Designing an antibody Fv against molybdopterin synthase

The target is the molybdopterin synthase catalytic subunit from Luteolibacter: MHIEIHFTFESIQRPAANFPNREIGTELEFQGIVRELENGRALQGLQYEAYEPMARQVLAKHFAELAQIHPCESVIFIHRLGWVPVGEASLYIRVLSAHRGEALSFLAESVNRLKLDVPIWKQVKEP

The starting Fv, numbered sequentially along its heavy (H:) and light (L:) chains, is: VH: EVQLVESGGGLVQPGGSLRLSCAASGFTISRYVIHWVRQAPGKGLEWVAGIYLFVDFTYYADSVKGRFTISADTSKNTAYLQMNSLRAEDTAVYYCARSALKHPTILEYWGQGTLVTVSS VL: DIQMTQSPSSLSASVGDRVTITCRASQDISRNLAWYQQKPGKAPKLLISWANSLQSGVPSRFSGSGSGTDFTLTISSLQPEDFATYYCQQLKILPATFGQGTKVEIK

In silico complex, binder last:
């Protein structure tokens, strides 16, 4: 499985669609968008921070384990750090697979693991 | 019940070595970050080292780099601090502490510490 | 590394007093700050994370505030069991760094 993990302080740009072979039948894309209300509070944005070297290693291991359970060809993971305004993406994941079942399962488990035990966190930043 | 129990402290001459143990119970150490934090007598807290076995991640304070090695043995559910080339300023109570991987800097649980005295 | 400076280094107070301890970071740490309580001969105990979030079982007389570089721990009505040393810690990066501590003593 091809694995790309990127952190950026800039707006997320969708990666180019370069499929590794003609057996790819599914391109699944997911974006985490910062919402105006979080836990009943009105927001202007969120501050995302990470312990980036550890976060990269943990993500890489999760994707490798998930690839053994849900075989996929490629994952691209991009997380924006710093200030992310409401309406902008903080997270982008693209999964390529032959069939949709693997991609759907891989993505769902990836997001679950990201939320539980990857050292990437968010804070409300007051003016 | 989460518990951390340190052992292996004692009196050692400058330039000597000691190995500290941190025996964990109530959780699996490979799923958490284990830290060593020390406190010199009458002084504040100083972070020393951390380990996350899931990805073989280790990190050290500059004051101990090259002299101390953090490690762990999952079969014994125990972390270790190998301390070499000990100096008088290494005299302290050594605590082990646990943090969750999601927030690896928050030291939620602490052991009761083991005293290391480095003296001629 | 991020340096943490506490003030005062010690204070004397009576039961019932309002006690305030300050902590300053050498750079912006947003709300990435914890407070610990340490009693003599005991390990530190986590009181507050994320500048103002009380740990389970911590009495409501403890509160934290601040963001950026300046942070405050407040005990609204000091109790006999609150005589201890208090440490702040930045949560933003490793190595973890602590303030020098503030000893709260009975007057």
């Amino acid at each position: 499985m091809h694995i790309e993990i990127h952190f950026t302080f800039e707006s997320i740009q969708r990666p180019a669609a370069n499929f590794p072979n003609r057996e790819i039948g599914t391109e699944l894309e997911f974006q985490g968008i910062v919402r105006e209300l979080e836990n009943g509070r009105a927001l202007q944005g969120l501050q995302y921070e990470a312990y980036e070297p550890m976060a990269r290693q943990v993500l890489a291991k999760h994707f490798a384990e998930l690839a053994q359970i849900h075989p996929c060809e490629s994952v691209i993971f991009i997380h924006r750090l710093g200030w992310v305004p409401v309406g902008e993406a903080s997270l982008y994941i693209r999964v390529l697979s032959a069939h949709r079942g693997e991609a759907l399962s891989f993505l769902a488990e990836s997001v679950n693991r990201l939320k539980l035990d990857v050292p990437i966190w968010k804070q409300v930043k007051e003016p | 019940e989460v518990q951390l129990v340190e052992s292996g402290g004692g009196l050692v001459q400058p330039g000597g070595s000691l190995r500290l143990s941190c025996a964990a119970s109530g959780f699996t150490i490979s799923r958490y970050v284990i830290h060593w934090v020390r406190q010199a007598p009458g002084k504040g807290l100083e972070w020393v080292a951390g380990i996350y076995l899931f990805v073989d991640f280790t990190y050290y304070a500059d004051s101990v780099k090259g002299r101390f090695t953090i490690s762990a043995d999952t079969s014994k559910n125990t972390a270790y601090l190998q301390m070499n080339s000990l100096r008088a300023e290494d005299t302290a109570v050594y605590y082990c502490a646990r943090s969750a991987l999601k927030h690896p800097t928050i030291l939620e649980y602490w052991g009761q510490g083991t005293l290391v005295t480095v003296s001629s | 590394d991020i340096q943490m400076t506490q003030s005062p280094s010690s204070l004397s107070a009576s039961v019932g007093d309002r006690v305030t301890i300050t902590c300053r970071a050498s750079q912006d740490i947003s709300r990435n700050l914890a407070w610990y309580q340490q009693k003599p001969g005991k390990a530190p105990k986590l009181l507050i994370s994320w500048a103002n979030s009380l740990q389970s079982g911590v009495p409501s007389r403890f509160s934290g505030s601040g963001s950026g570089t300046d942070f405050t721990l407040t005990i609204s009505s000091l109790q006999p069991e609150d005589f201890a040393t208090y440490y702040c810690q930045q949560l933003k990066i490793l190595p973890a760094t602590f303030g020098q501590g503030t000893k709260v003593e009975i007057k």

All structures and binding changes are computed rather than measured, reflecting how a prediction model judges each variant's interface.

The swap L:N32→T in CDR-L1 is predicted to be tolerated. The asparagine hydrogen-bonds to E49, W121 and Q123 of the target (whose residues carry no prefix), while the shorter threonine makes no lasting contact. The contacts do not explain why this loss costs so little. The starting design remains the best so far.

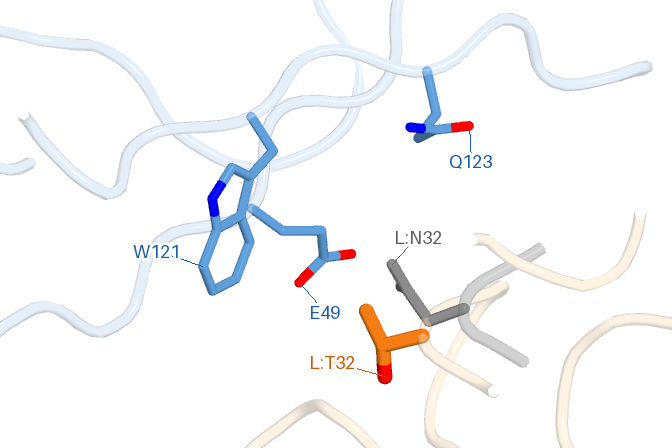
L:N32→T near E49, W121 and Q123, with the old side chain gray, the new one orange and target residues blue. Throughout, dashed lines are the polar contacts of just the one model drawn; the text follows the consensus of the predictions, so the two can differ.

With L:K92→N in CDR-L3, binding is expected to stay about the same. The lysine only grazes E49 and W121, and the asparagine has no stable contact, so there was probably little to lose. The swap is not kept.

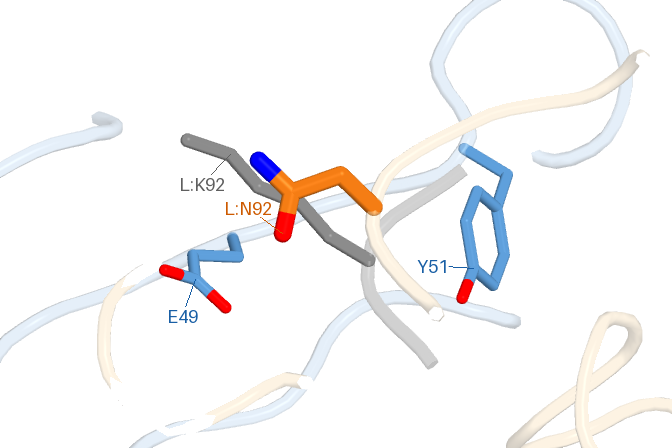
L:K92→N with target residues E49 and Y51.

H:P104→S, in CDR-H3, is predicted to be tolerated. Proline rests against M54 and P119, whereas the small, polar serine just brushes Y51. Other contacts shift, and a new salt bridge between H:R31 and D117 may offset the lost packing. Proline stays.

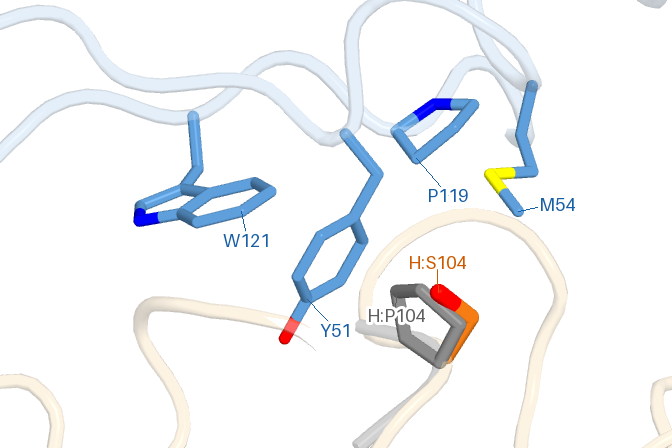
H:P104→S among Y51, M54, P119 and W121.

H:L101→R, also in CDR-H3, is predicted to be advantageous. Leucine lies against M54, V58, D117 and P119. Arginine instead reaches L116, packing against it and hydrogen-bonding to its backbone. Meanwhile H:R31 pairs with D117 and H:Y52 meets M54, although H:K102 and L:N32 each lose a hydrogen bond. A long, positive hydrogen-bond donor plausibly suits this spot, where a helix ends beside an acidic residue. This variant becomes the best design so far.

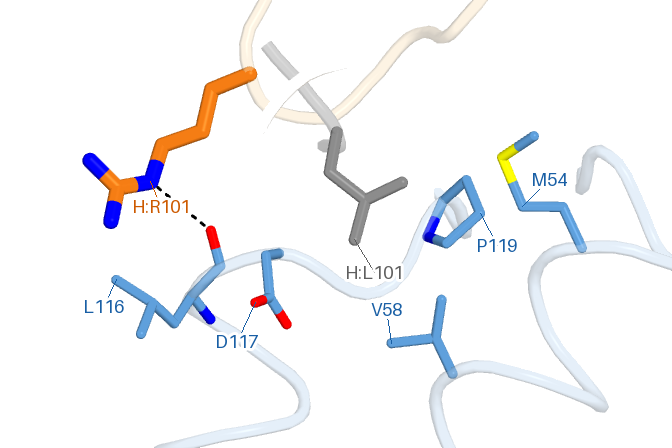
H:L101→R with M54, V58, L116, D117 and P119.

The variant with H:V55→H in CDR-H2 is expected to be a much weaker binder. Valine sits against Q57 and V58 on a target helix. Histidine contacts V58 and K61 and hydrogen-bonds to D117, but the salt bridge from H:R31 to D117 disappears, as does the packing of H:V33 on M54 and H:F54 on V58. The larger ring seems to shift how the heavy chain sits, at a cost its new bond cannot repay. Valine is retained.

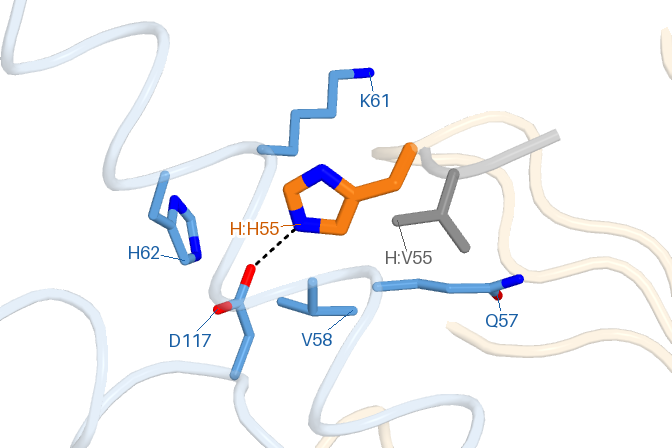
H:V55→H with Q57, V58, K61, H62 and D117.

L:S30→N in CDR-L1 is predicted to be neutral. Both side chains hydrogen-bond to E49, and asparagine adds some packing against it. Either small donor appears adequate for this carboxylate, and serine stays.

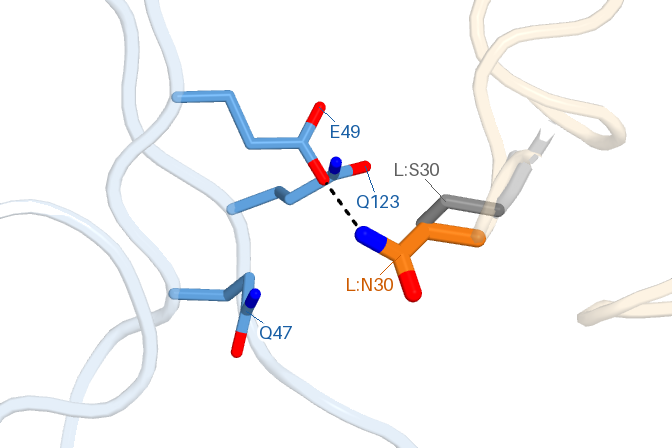
L:S30→N near Q47, E49 and Q123.

Together, H:R31→D in CDR-H1 and H:R101→L are predicted to be damaging. Aspartate loses the salt bridge to D117 and finds no steady partner. Leucine touches D117 but gives up the hydrogen bond to the L116 backbone. Removing two positive charges and adding a negative one near an acidic residue is a likely cause, though this variant cannot divide the blame. Both arginines stay.

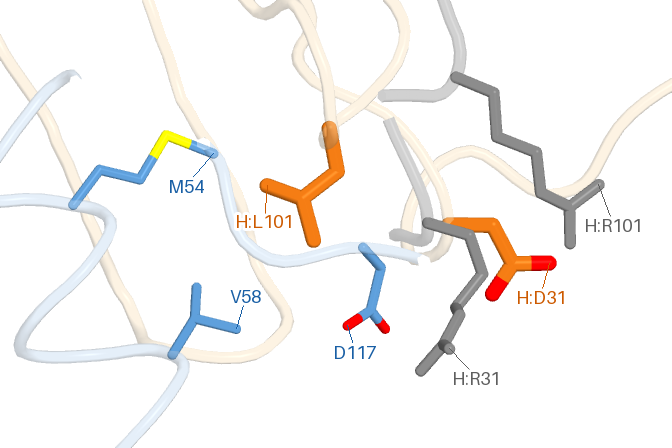
H:R101→L and H:R31→D near M54, V58 and D117, with the old binder laid onto the new pose.

H:V55→F is expected to give a weaker binder. Phenylalanine spreads over V58, K61 and H62 in place of valine's Q57 and V58, and H:F57 and H:Y59 gain contacts. Yet, as with histidine, the H:R31 salt bridge and the packing by H:V33 and H:F54 on M54 and V58 are lost. Since a polar ring and a nonpolar ring disrupt the same contacts, bulk is the likely problem. Valine is again retained.

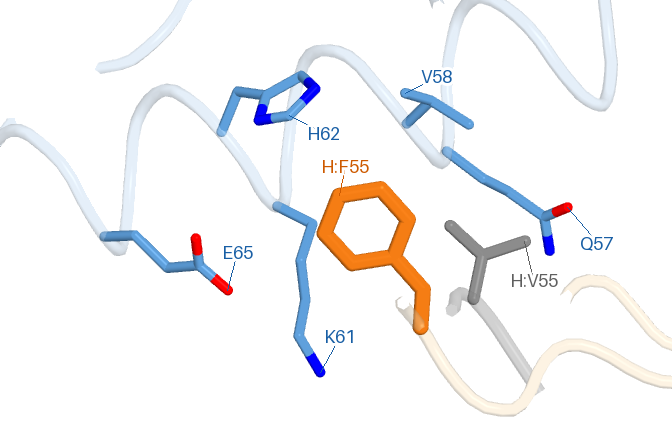
H:V55→F beside Q57, V58, K61, H62 and E65.

Combining H:F54→Y in CDR-H2 with L:L94→F in CDR-L3 is predicted to be advantageous. Tyrosine keeps the ring's packing on V58, K61 and H62 and adds hydrogen bonds to H62 and E65, as suits a hydroxyl on the polar part of a helix. On the light chain, leucine scarcely reaches Y51, while phenylalanine lies against both Y51 and M54. Either swap or both could supply the gain, and both enter the new best design so far.

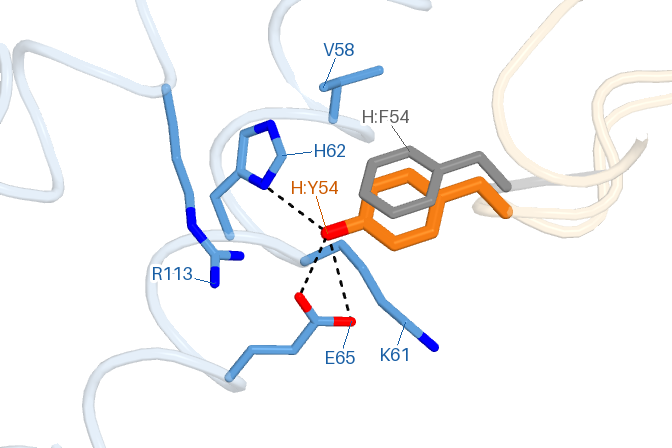
H:F54→Y, one of the two swaps, with V58, K61, H62, E65 and R113.

L:R31→I in CDR-L1 is predicted to be tolerated. Isoleucine packs against Q123, which arginine only skims, but L:W50 loses its own contact with Q123. This looks like an even trade, and the swap is set aside.

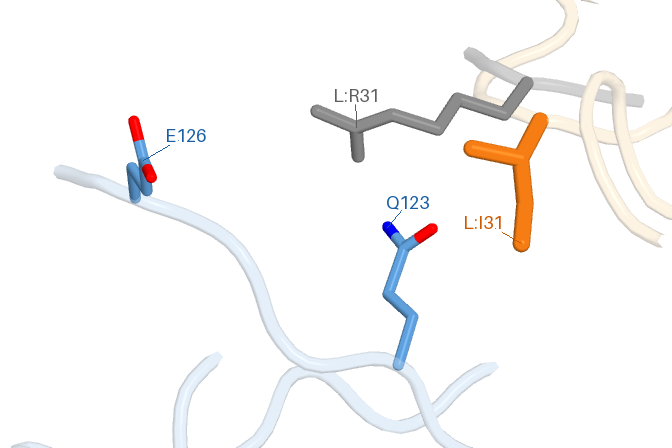
L:R31→I near Q123 and E126.

Little change in binding is expected from L:I93→N in CDR-L3. Both side chains make only glancing contact with Y51, which suggests that polarity matters little at this peripheral position. The best design so far is unchanged.

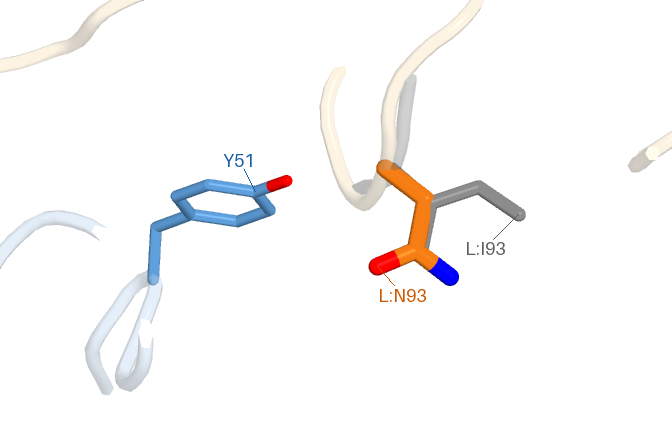
L:I93→N beside Y51.

The CDR-H3 pair H:H103→R and H:P104→F is predicted to be damaging. Arginine packs on W121 as histidine does, and phenylalanine covers M54 and P119 where proline, in this design, covers Y51 and M54. Nearby, H:K102 loses K115 and L:F94 loses M54. The larger side chains may crowd the loop, or removing proline may loosen it, but the contacts do not single out either swap. Neither is kept.

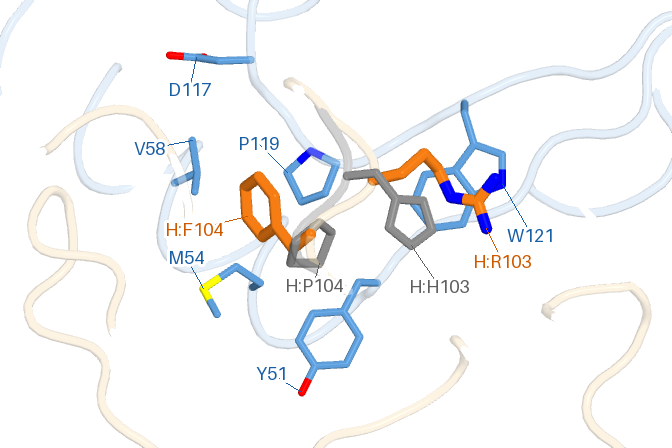
H:P104→F and H:H103→R with Y51, M54, V58, D117, P119 and W121.

With H:T105→F in CDR-H3, the Fv is expected to be a stronger binder. Threonine has no consistent contact with the target, while phenylalanine reaches Y51, taking over that contact from H:P104. The backbone of H:K102 also gains a hydrogen bond to W121. An aromatic ring probably helps by covering the tyrosine from a previously idle position. This variant is now the best design so far.

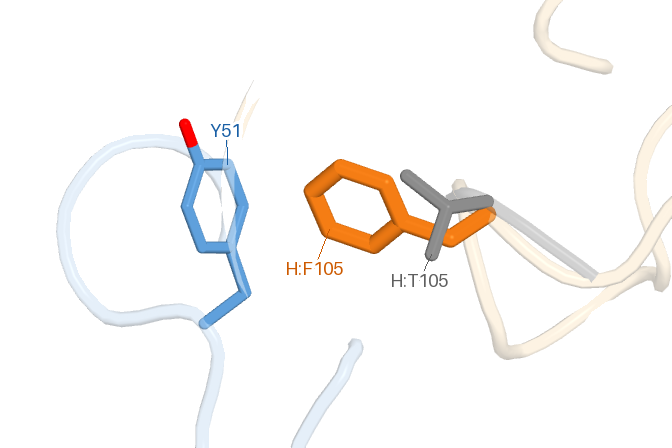
H:T105→F next to Y51.

On its own, H:R101→L is predicted to be damaging. In this design arginine packs against L116 and D117 and forms a salt bridge with D117. Leucine preserves the packing but cannot form the bridge, which points to the charged, hydrogen-bonding tip as what arginine contributes. Arginine stays.

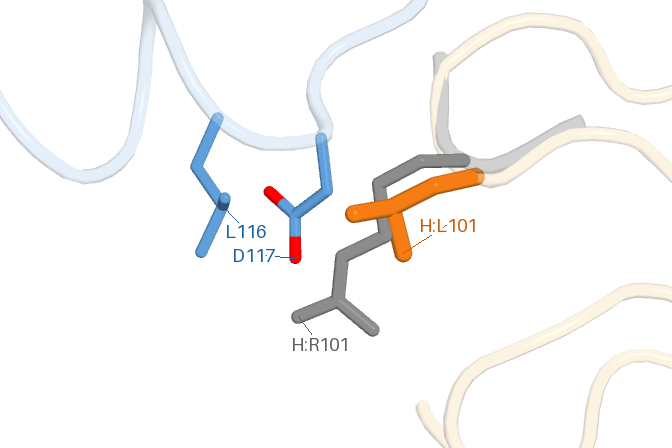
H:R101→L beside L116 and D117.

Reverting H:Y54→F and L:F94→L together is expected to yield a weaker binder. Phenylalanine still lies along the helix but lacks the hydrogen bonds to H62 and E65, and leucine falls back to a faint contact with Y51. The H:R31 salt bridge and some H:K102 packing also go. This supports the value of the pair without separating its members, and H:Y54 and L:F94 are kept.

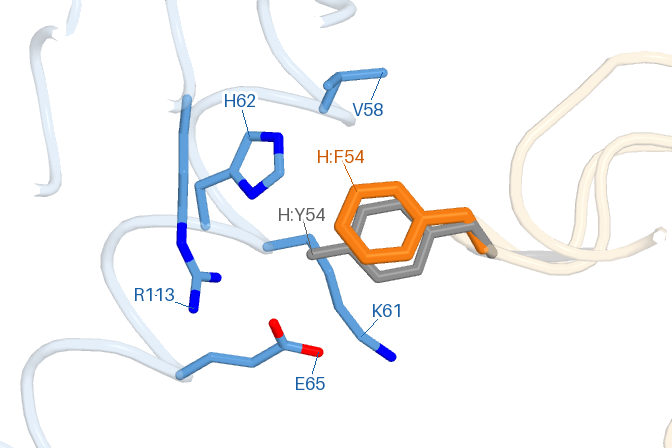
H:Y54→F, one of the two swaps, with V58, K61, H62, E65 and R113.

The best design overall carries H:F54→Y, H:L101→R, H:T105→F and L:L94→F, and is predicted to be a much stronger binder than the start, with a confidently modelled interface: VH: EVQLVESGGGLVQPGGSLRLSCAASGFTISRYVIHWVRQAPGKGLEWVAGIYLYVDFTYYADSVKGRFTISADTSKNTAYLQMNSLRAEDTAVYYCARSARKHPFILEYWGQGTLVTVSS VL: DIQMTQSPSSLSASVGDRVTITCRASQDISRNLAWYQQKPGKAPKLLISWANSLQSGVPSRFSGSGSGTDFTLTISSLQPEDFATYYCQQLKIFPATFGQGTKVEIK

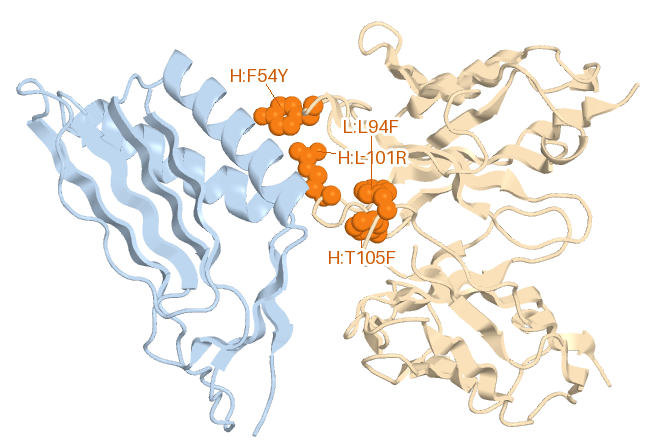
The final complex, with the target pale blue, the binder pale orange and side chains that differ from the start as orange spheres.

For this target, the predictions favor positive, hydrogen-bonding side chains around L116 and D117. Arginine at H:101 has the clearest support, with H:R31 also pairing with D117 and H:K102 lying along K115 to W121. They favor aromatic rings against Y51, at H:105 and possibly L:94. The helix from M54 to E65 takes nonpolar packing from H:V33, H:Y52, H:V55 and H:F57, while tyrosine at H:54 meets its polar H62 and E65, a choice supported only jointly with L:F94. H:H103 and L:W50 cover W121, and the light-chain positions 30 to 32, 92 and 93 each tolerate the swap tried there. The changes to avoid are a bulky ring at H:55, loss of positive charge near D117, and arginine and phenylalanine together at H:103 and H:104.